# A minibinder interface with a Microvirga anti-sigma factor

The target is an anti-sigma factor from Microvirga aerophila, possibly a single domain of it. Its site spans helices, loops and strands, with hydrophobic side chains lying beside charged ones.

Target sequence: MLGFLLGWSVRNFDIPPLGASAQVRALKHDATSAHRLLAAGGLASAFLTAEEAQLQRWVQRRVGGSFKIPDLSEFGMRFMGGQILPYKQDNAVALLLYRDDKGGRVTVYLRAGEHGQTRLHSARLDDTLVFYWLDSRCGYVVAAAPDLERLSNIAKAVYDYFERPSDDGARL

Starting binder, 73 residues: NESRERRRELRSVQRRLERLEERMERNGDSEEDRKIVRALLKFVKKAMKRFPNPSSMLLILQIAKVILKKLLA

Co-folded model of the target and the binder:
């Protein structure tokens, strides 16, 4: 009996911590849900705000320096706008929406209150491809339709943008 | 628990959207605005069916609140 219980405990010890895995799973799922919702007819334009300066100030407080909205024009992506949403009592989400001239969409999702340090990872959730990472400030997701090569290039540019040291100070 | 509370909130939003859709049809509101309400209602119904985690439900509720505020302004 005792050896059976000890063997069961050893197998569970090899499993990654549920809390960390659950947080990453929630980050990916939540960003995907927002992307899918905002891809549906007319919802993005109804959701967006013209308050780009407010959005930039919020992100600057989280990432530091003189943050600007990432410029994705080299990929044919135009910034459509964004929104800041309360998420939990002391946390918030920023959504940044981009489109190309073919109707393709990219969603950049930042969630304050996630803590970690990861490399850039990817996952496919049905009809949505996501690239995601954590740093000491936020969880980040870049979501779009599953075009791996194109989205990997866009996501790497966004990753480099947020993780690169600022010219006017230390990265936060 | 939080999951039950979020589902109740989603159900309330669903009913509100259904009533809004009916009013907009009667009032002859623009087809663009009616399409927005229909799309949002479809997504809320899907969320109720799939039982997403509470954080996903909260995010959907917050997005719906923003859209509804703009439509009713």
């Amino acid at each position: 009996m005792l050896g059976f219980l000890l063997g069961w405990s050893v197998r569970n010890f090899d499993i990654p911590p549920l809390g960390a895995s659950a947080q990453v799973r929630a980050l990916k799922h939540d960003a995907t849900s927002a992307h899918r919702l905002l891809a549906a007819g007319g919802l993005a334009s109804a959701f967006l705000t013209a308050e780009e300066a407010q959005l930039q100030r919020w992100v600057q407080r989280r990432v530091g320096g003189s943050f600007k909205i990432p410029d994705l024009s080299e990929f044919g992506m135009r910034f459509m706008g964004g929104q800041i949403l309360p998420y939990k009592q002391d946390n918030a989400v920023a959504l940044l929406l981009y489109r190309d001239d073919k109707g393709g969409r990219v969603t950049v999702y930042l969630r304050a209150g996630e803590h970690g340090q990861t490399r850039l990872h990817s996952a496919r959730l049905d009809d949505t491809l996501v690239f995601y990472w954590l740093d000491s400030r936020c969880g980040y997701v870049v979501a779009a339709a599953p075009d791996l090569e194109r989205l990997s290039n866009i996501a790497k540019a966004v990753y480099d943008y947020f993780e690169r040291p600022s010219d006017d100070g230390a990265r936060l | 628990n939080e999951s039950r509370e979020r589902r109740r909130e989603l159900r309330s939003v669903q009913r509100r959207l259904e009533r809004l859709e009916e009013r907009m049809e009667r009032n002859g509101d623009s087809e663009e605005d009616r399409k927005i309400v229909r799309a949002l209602l479809k997504f809320v119904k899907k969320a109720m069916k799939r039982f997403p985690n509470p954080s996903s439900m909260l995010l959907i509720l917050q997005i719906a609140k923003v859209i509804l505020k703009k439509l009713l302004a």

Structures and outcomes here are computed, not measured: each change is judged by how a structure predictor rates the interface. Every step applies several swaps to the template, the best design so far. Target residues are labelled as such; all others are the binder's.

## The contact faces of helices 2 and 3

Step 1 is Ile36Leu/Phe43Leu/Pro52Ala/Ile67Leu. Ile36 in helix 2 and Ile67 in helix 3 both meet target Leu43 and Ala46, Phe43 lies against target Arg36 and Leu37, and loop residue Pro52 has no steady partner. The variant ranks far worse, and the model cannot place it reliably. Hydrophobic character is kept, so side-chain shape or loop rigidity may matter.

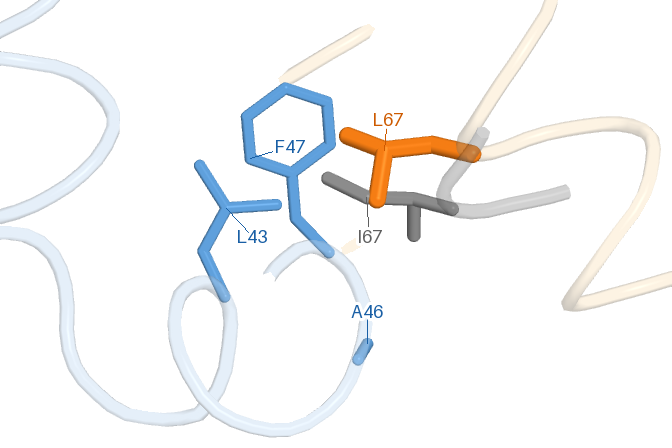
Ile67Leu, with the old side chain gray, the new one orange, and target Leu43, Ala46 and Phe47 blue. Here and below, any dashes link polar atoms that lie close in one sampled model; the description keeps to bonds found in a majority of the models.

Step 2 makes Phe43Asn/Ser55Pro/Leu58Tyr/Leu59Ile, removing the ring beside target Leu37. Early in helix 3, Ser55 hydrogen-bonds to target Asp30 and Tyr87, Leu58 rests on that tyrosine, and Leu59 meets target Asp30 and Tyr109. By the model, this design is more likely to bind, and it becomes the template. Tyr58 bonds to the backbone of target Lys88, Ile59 adds target Leu85, and Ile60 gains target Leu37. These gains may outweigh the contacts lost at 43 and 55.

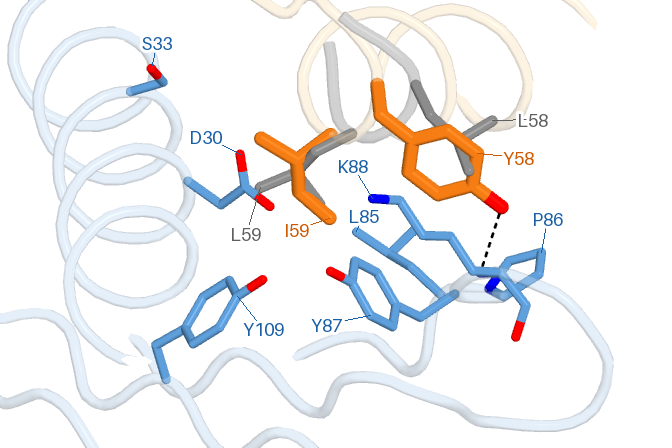
Leu59Ile and Leu58Tyr with target Asp30, Leu85, Tyr87, Lys88 and Tyr109.

Step 3, Ile60Asn/Gln62Met/Val66Gln/Ile67Trp, runs along helix 3. Ile60 touches target Ser33 and Leu37, Gln62 touches target Leu85 and Pro86, and Val66 and Ile67 share target Phe47. It ranks far worse, with no dependable placement. Polar amides and a bulky indole probably fit poorly where aliphatic side chains lay.

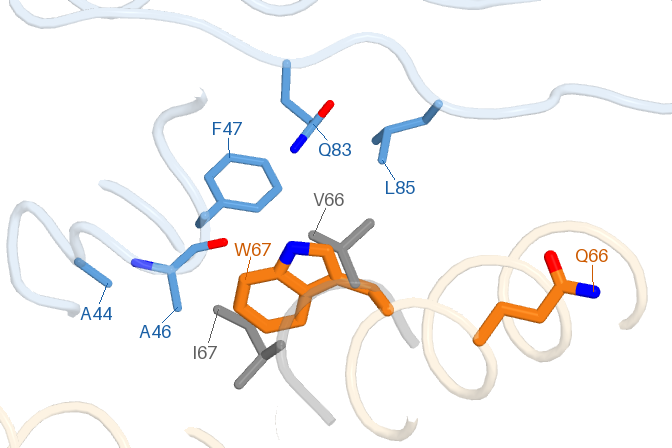
Ile67Trp and Val66Gln, overlaid on the template's pose, near target Ala46, Phe47 and Leu85.

In step 4, Ile36Val/Leu40Met/Ser56Thr/Tyr58Arg, the main contact changed is Tyr58, on target Tyr87 and Lys88. Ile36 and Ser56 only graze the target, and Leu40 has no steady contact. Predicted binding becomes much less likely, and the pose is uncertain. Losing the ring at 58 may contribute, though no swap is isolated.

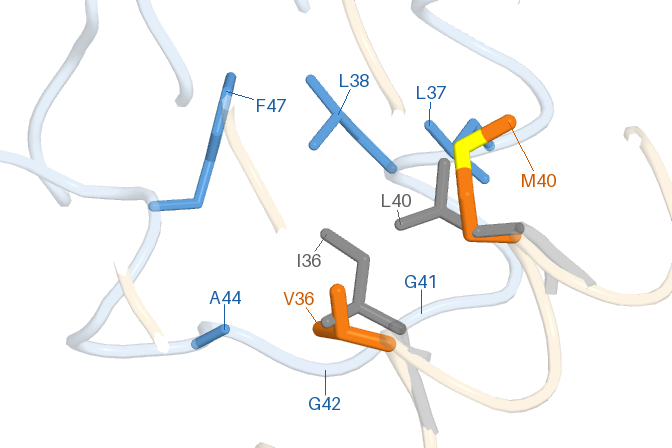
Ile36Val and Leu40Met, overlaid on the template's pose, near target Leu37, Gly41 and Gly42.

Step 5 brings Lys35Tyr/Tyr58Trp/Ile59Glu/Ile60Leu. Lys35 lacks a partner, while Tyr58, Ile59 and Ile60 touch target Tyr87, Asp30 and Leu37 respectively. The design ranks far below the template and finds no clear position. Glu59 would put a carboxylate beside target Asp30, so repulsion is a plausible cause.

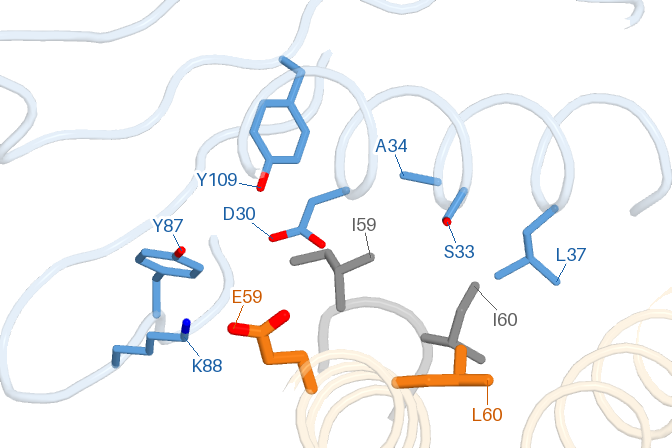
Ile59Glu and Ile60Leu, overlaid on the template's pose, near target Asp30, Leu37 and Tyr87.

Step 6 is Asp33Glu/Ile36Phe/Leu40Gly/Lys70Pro. Asp33 and Leu40 make no steady contact, Ile36 brushes target Gly41 and Gly42, and Lys70 bonds to the backbone of target Ala46. The model finds binding far less likely and settles on no pose. Glycine and proline both tend to destabilize helices, so the fold may suffer.

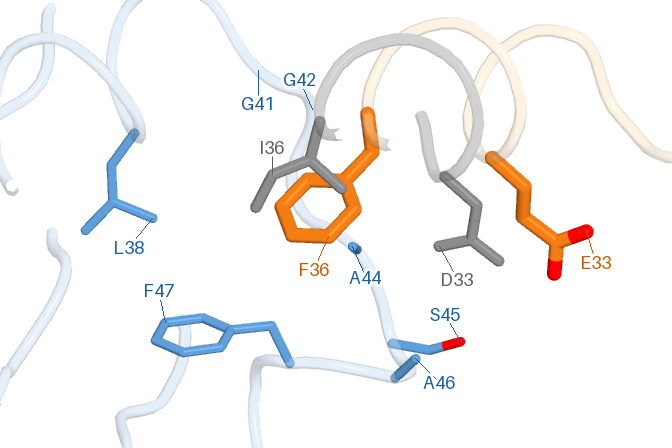
Ile36Phe and Asp33Glu, overlaid on the template's pose, near target Gly41, Gly42 and Ala46.

## Around target Asp30 and Tyr87

Step 7 combines Lys35His/Asn43Glu/Ser56Thr/Lys65Tyr. Neither lysine engages the target, Asn43 grazes target Leu37, and Ser56 grazes target His29 and Asp30. The result ranks far worse. The binder shifts, bringing Gln14 and Glu21 onto the target while Tyr58 leaves target Tyr87. The swapped residues' own contacts do not explain the move.

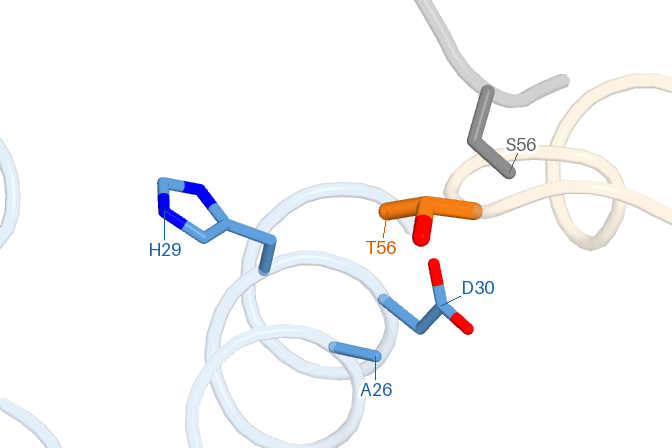
Ser56Thr with target Ala26, His29 and Asp30.

Step 8, Asn43Glu/Pro55Ser/Ser56Thr/Tyr58Leu, repeats the swaps at lightly engaged 43 and 56. It also restores the starting residues in place of Pro55, which has no steady contact, and Tyr58, which lies on target Tyr87. This version ranks better and is the new template. Ser55 and Thr56 hydrogen-bond to target Asp30, Thr56 also through its backbone, and Glu43 lies along target Leu37, Ala40 and Leu43. Hydroxyls and free backbone amides at a helix start suit a carboxylate, which probably helps. Given step 7, Glu43 and Thr56 appear to depend on the swaps that accompany them.

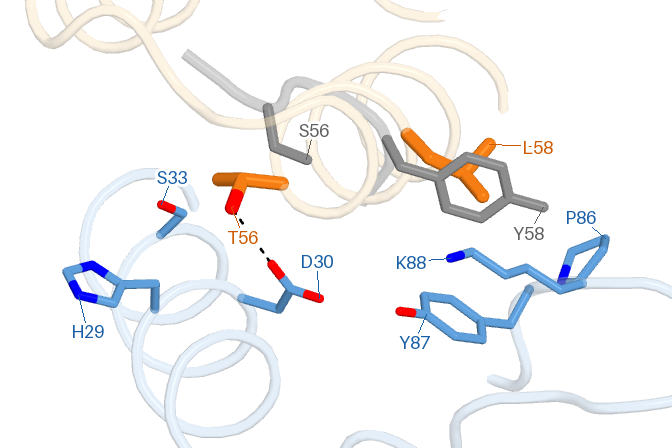
Tyr58Leu and Ser56Thr with target His29, Asp30, Tyr87 and Lys88.

Step 9 makes Arg4Ala/Ile36Ala/Ile59Thr/Lys65Arg. Arg4 and Lys65 are outside the interface, Ile36 meets target Ala46, and Ile59 meets target Asp30 and Tyr87. Binding is much less likely, by the model. Ala36 only skims the surface, and Thr59 turns to target Ser33, Ala34 and Leu37. The smaller side chains probably bury less hydrophobic area.

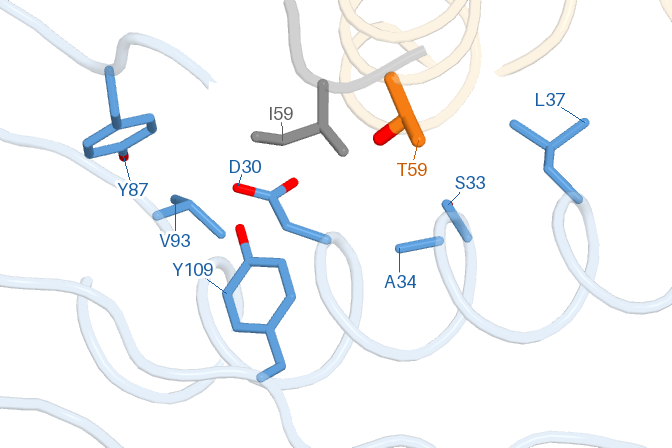
Ile59Thr with target Asp30, Ser33, Ala34, Leu37 and Tyr87.

Step 10 is Ala39Met/Ser55Lys/Leu58Val/Gln62Leu, at residues touching target Leu43, Asp30, Tyr87 and Pro86 respectively. It ranks far worse. Lys55 lacks the serine's bond to target Asp30 and sits near target Arg111, while Met39 moves to target Ala40. Exchanging a hydrogen bond for like-charge repulsion is a likely cost.

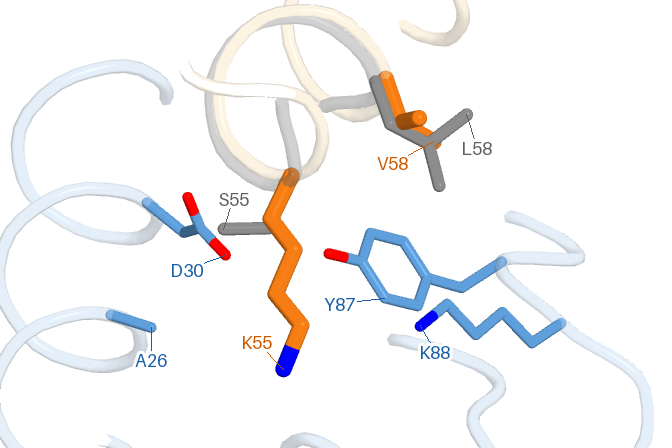
Ser55Lys and Leu58Val with target Ala26, Asp30, Tyr87 and Lys88.

## The hydrophobic patch and neighbouring strand

Step 11 introduces Leu40Ala/Glu43Asp/Arg50His/Ile67Ser. Leu40, Glu43 and Ile67 all touch target Leu43, and Arg50 lies against target Arg36. The model rates it far less likely to bind and cannot position it with confidence. Shorter side chains probably leave target Leu43 poorly covered.

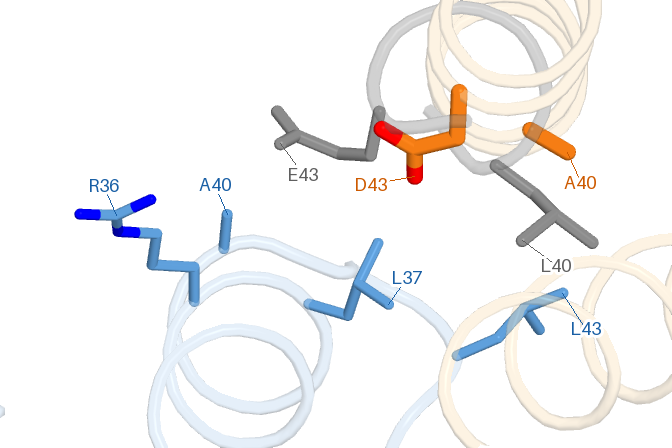
Glu43Asp and Leu40Ala with target Arg36, Leu37, Ala40 and Leu43.

Step 12 applies Val44Ile/Ile59Met/Gln62Val/Ile67Glu. Val44 brushes target Leu37, Ile59 and Gln62 line the target strand from Leu85 to Tyr87, and Ile67 covers target Leu43, Ala46 and Phe47. Its ranking is much worse, and no reliable pose emerges. A charge at 67, facing hydrophobic residues, is a reasonable suspect.

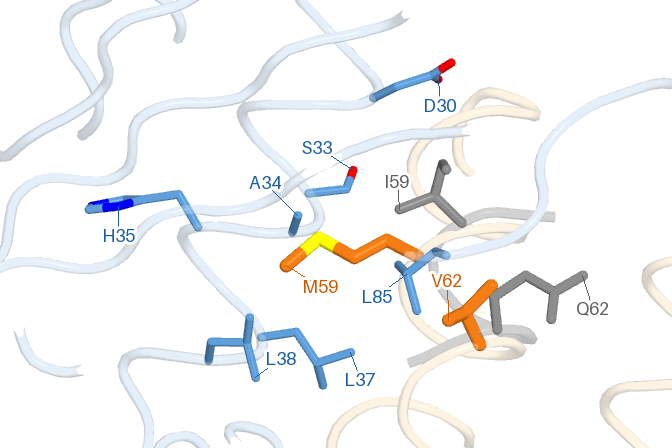
Ile59Met and Gln62Val, overlaid on the template's pose, near target Asp30, Leu37 and Leu85.

In step 13, Leu17Ala/Leu40Ile/Arg50Lys/Gln62Arg, Leu17 in helix 1 has no target partner, and the others touch target Leu43, Arg36 and Leu85 respectively. The variant ranks far worse. Arg62 adds a bond to the backbone of target Pro86, but Ala39 and Ile40 are off target Leu43. Helix 2 may be seated less well.

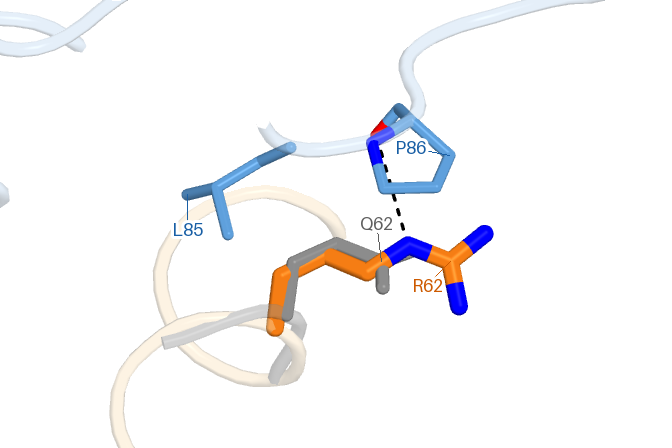
Gln62Arg with target Leu85 and Pro86.

Step 14 is Leu40Met/Arg50Gln/Ser55Ala/Ile63Phe. The first three positions touch target Leu43, Arg36 and Asp30, and Ile63 nestles among target Ala34, Leu37, Leu38 and Phe47. The modelled likelihood of binding falls sharply. Phe63 reaches target Leu95, but Ile67 leaves target Phe47, and target Asp30 loses its bonds to position 55 and the Thr56 backbone. The larger ring and missing hydroxyl may together unseat helix 3.

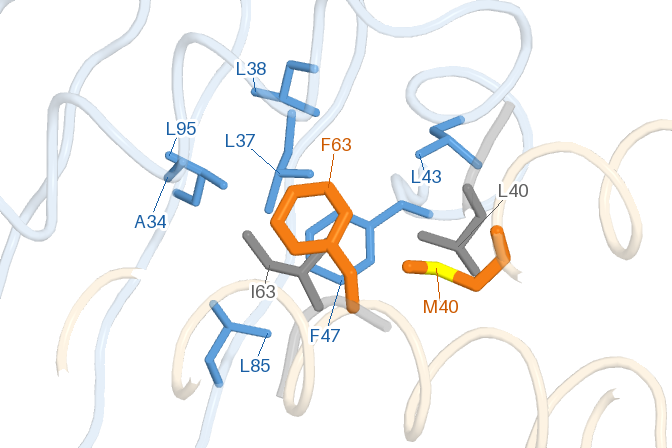
Ile63Phe and Leu40Met with target Leu37, Leu38, Leu43, Phe47 and Leu95.

Step 15 makes Ala39Arg/Leu58Arg/Ile59Leu/Ile60Met. Ala39 meets target Leu43, Leu58 and Ile59 share target Tyr87, and Ile60 grazes target Ser33 and Leu37. It ranks far below the template. Arg39 and Lys70 gain bonds to the target backbone, but Arg58 only skims target Tyr87 and Leu59 leaves it. Uncovering that ring may cost more than the bonds return.

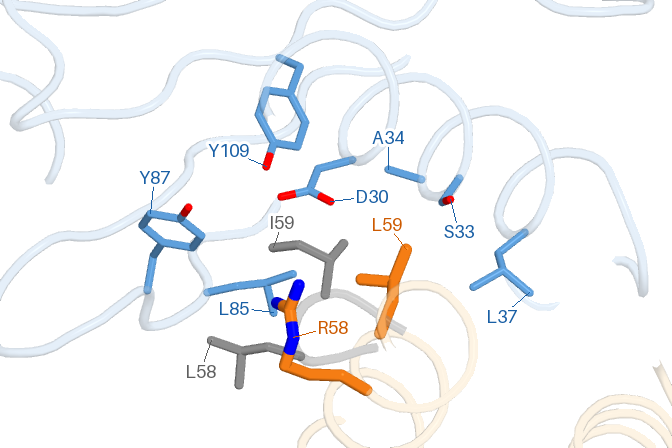
Ile59Leu and Leu58Arg with target Asp30, Ser33, Leu37 and Tyr87.

Step 16, Ile36Tyr/Glu43Ile/Gln62Leu/Ile63Trp, changes residues lying on target Ala46, Leu37, Leu85 and Phe47 respectively. By the model it is much less likely to bind, and its placement is unresolved. The large rings at 36 and 63 may crowd the interface.

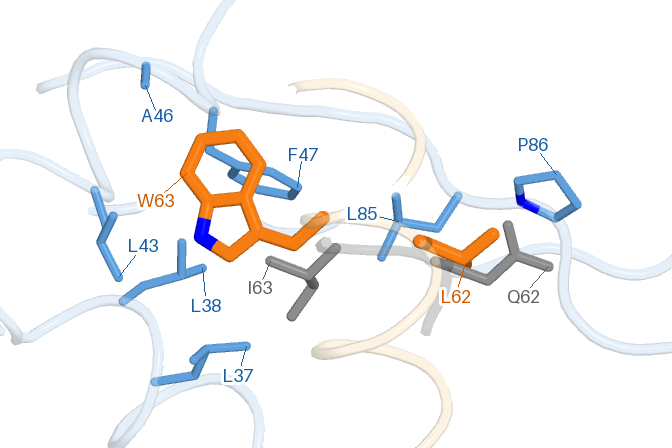
Ile63Trp and Gln62Leu, overlaid on the template's pose, near target Leu38, Phe47 and Leu85.

## The edge at target Arg36 and Leu37

Step 17 brings Glu43Arg/Arg50Gln/Ile67Leu/Lys70Gln. Glu43 spans target Leu37, Ala40 and Leu43, Arg50 adjoins target Arg36, and Ile67 and Lys70 share target Ala46. The design ranks far worse. Arg43 keeps only target Leu37, and Leu67 only target Ala46. Thinner packing seems to outweigh any relief from removing the positive charge at 50.

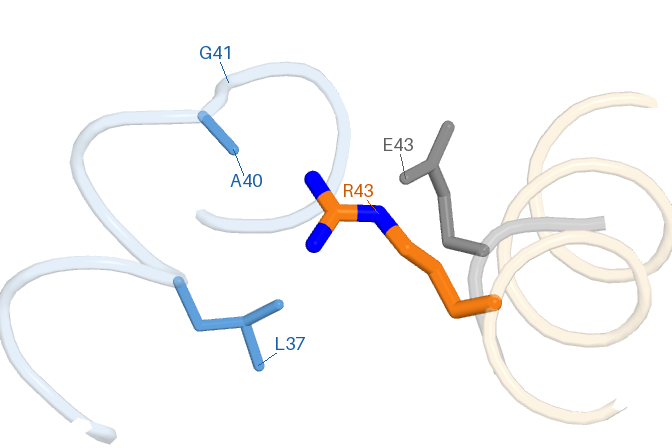
Glu43Arg, with the template overlaid on the new pose, near target Leu37, Ala40 and Gly41.

Step 18 is Ile36Leu/Glu43Met/Arg50Tyr/Gln62Gly, at residues touching target Ala46, Leu37, Arg36 and Leu85 respectively. Binding is predicted to be far less likely, with no trustworthy pose. Glycine removes the side chain facing the target strand and may loosen helix 3, though its share is unknown.

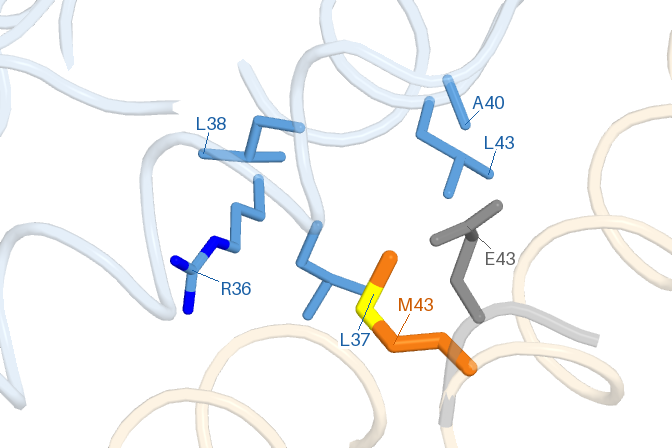
Glu43Met, overlaid on the template's pose, near target Arg36, Leu37, Ala40 and Leu43.

## The whole interface

The best design comes from step 8. It carries Phe43Glu/Ser56Thr/Leu59Ile relative to the start, ranks far better than it, and has a confidently predicted interface.

Final sequence: NESRERRRELRSVQRRLERLEERMERNGDSEEDRKIVRALLKEVKKAMKRFPNPSTMLIILQIAKVILKKLLA

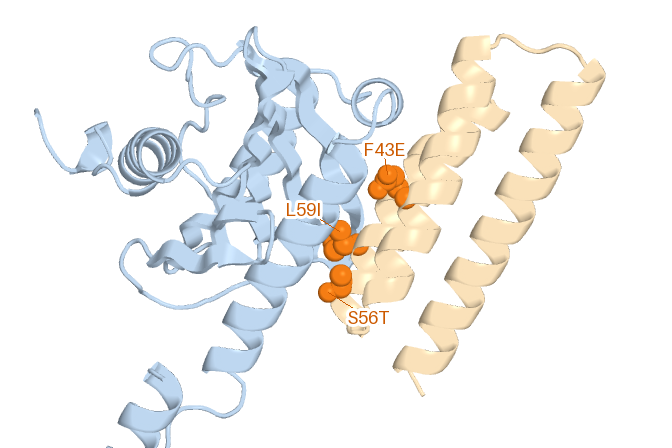
The final complex, with the target pale blue, the binder pale orange and side chains differing from the start as orange spheres.

The predictions favor a binder whose helix 3 begins with hydrogen bonds and continues with compact hydrophobic packing. Because swaps came in groups, preferences at single positions are inferences. Small hydroxyl residues, Ser55 and Thr56, suit target Asp30. Aliphatic Leu58 and Ile59 cover target Tyr87, and Gln62 lies along target Leu85 and Pro86. Beta-branched Ile63, Val66 and Ile67 fit around target Phe47. On helix 2, Ile36 meets target Ala46, while small Ala39 and the longer Leu40 and Glu43 enclose target Leu43.

The predictions disfavor designs with acids at 59 or 67, positive charges at 55 or 58, aromatic rings at 36 or 63, or glycine within the contact helices. Even leucine at 67 appears only in poorly ranked designs. Neither extra bonds to the target backbone nor removing Arg50 from beside target Arg36 appears to make up for lost packing.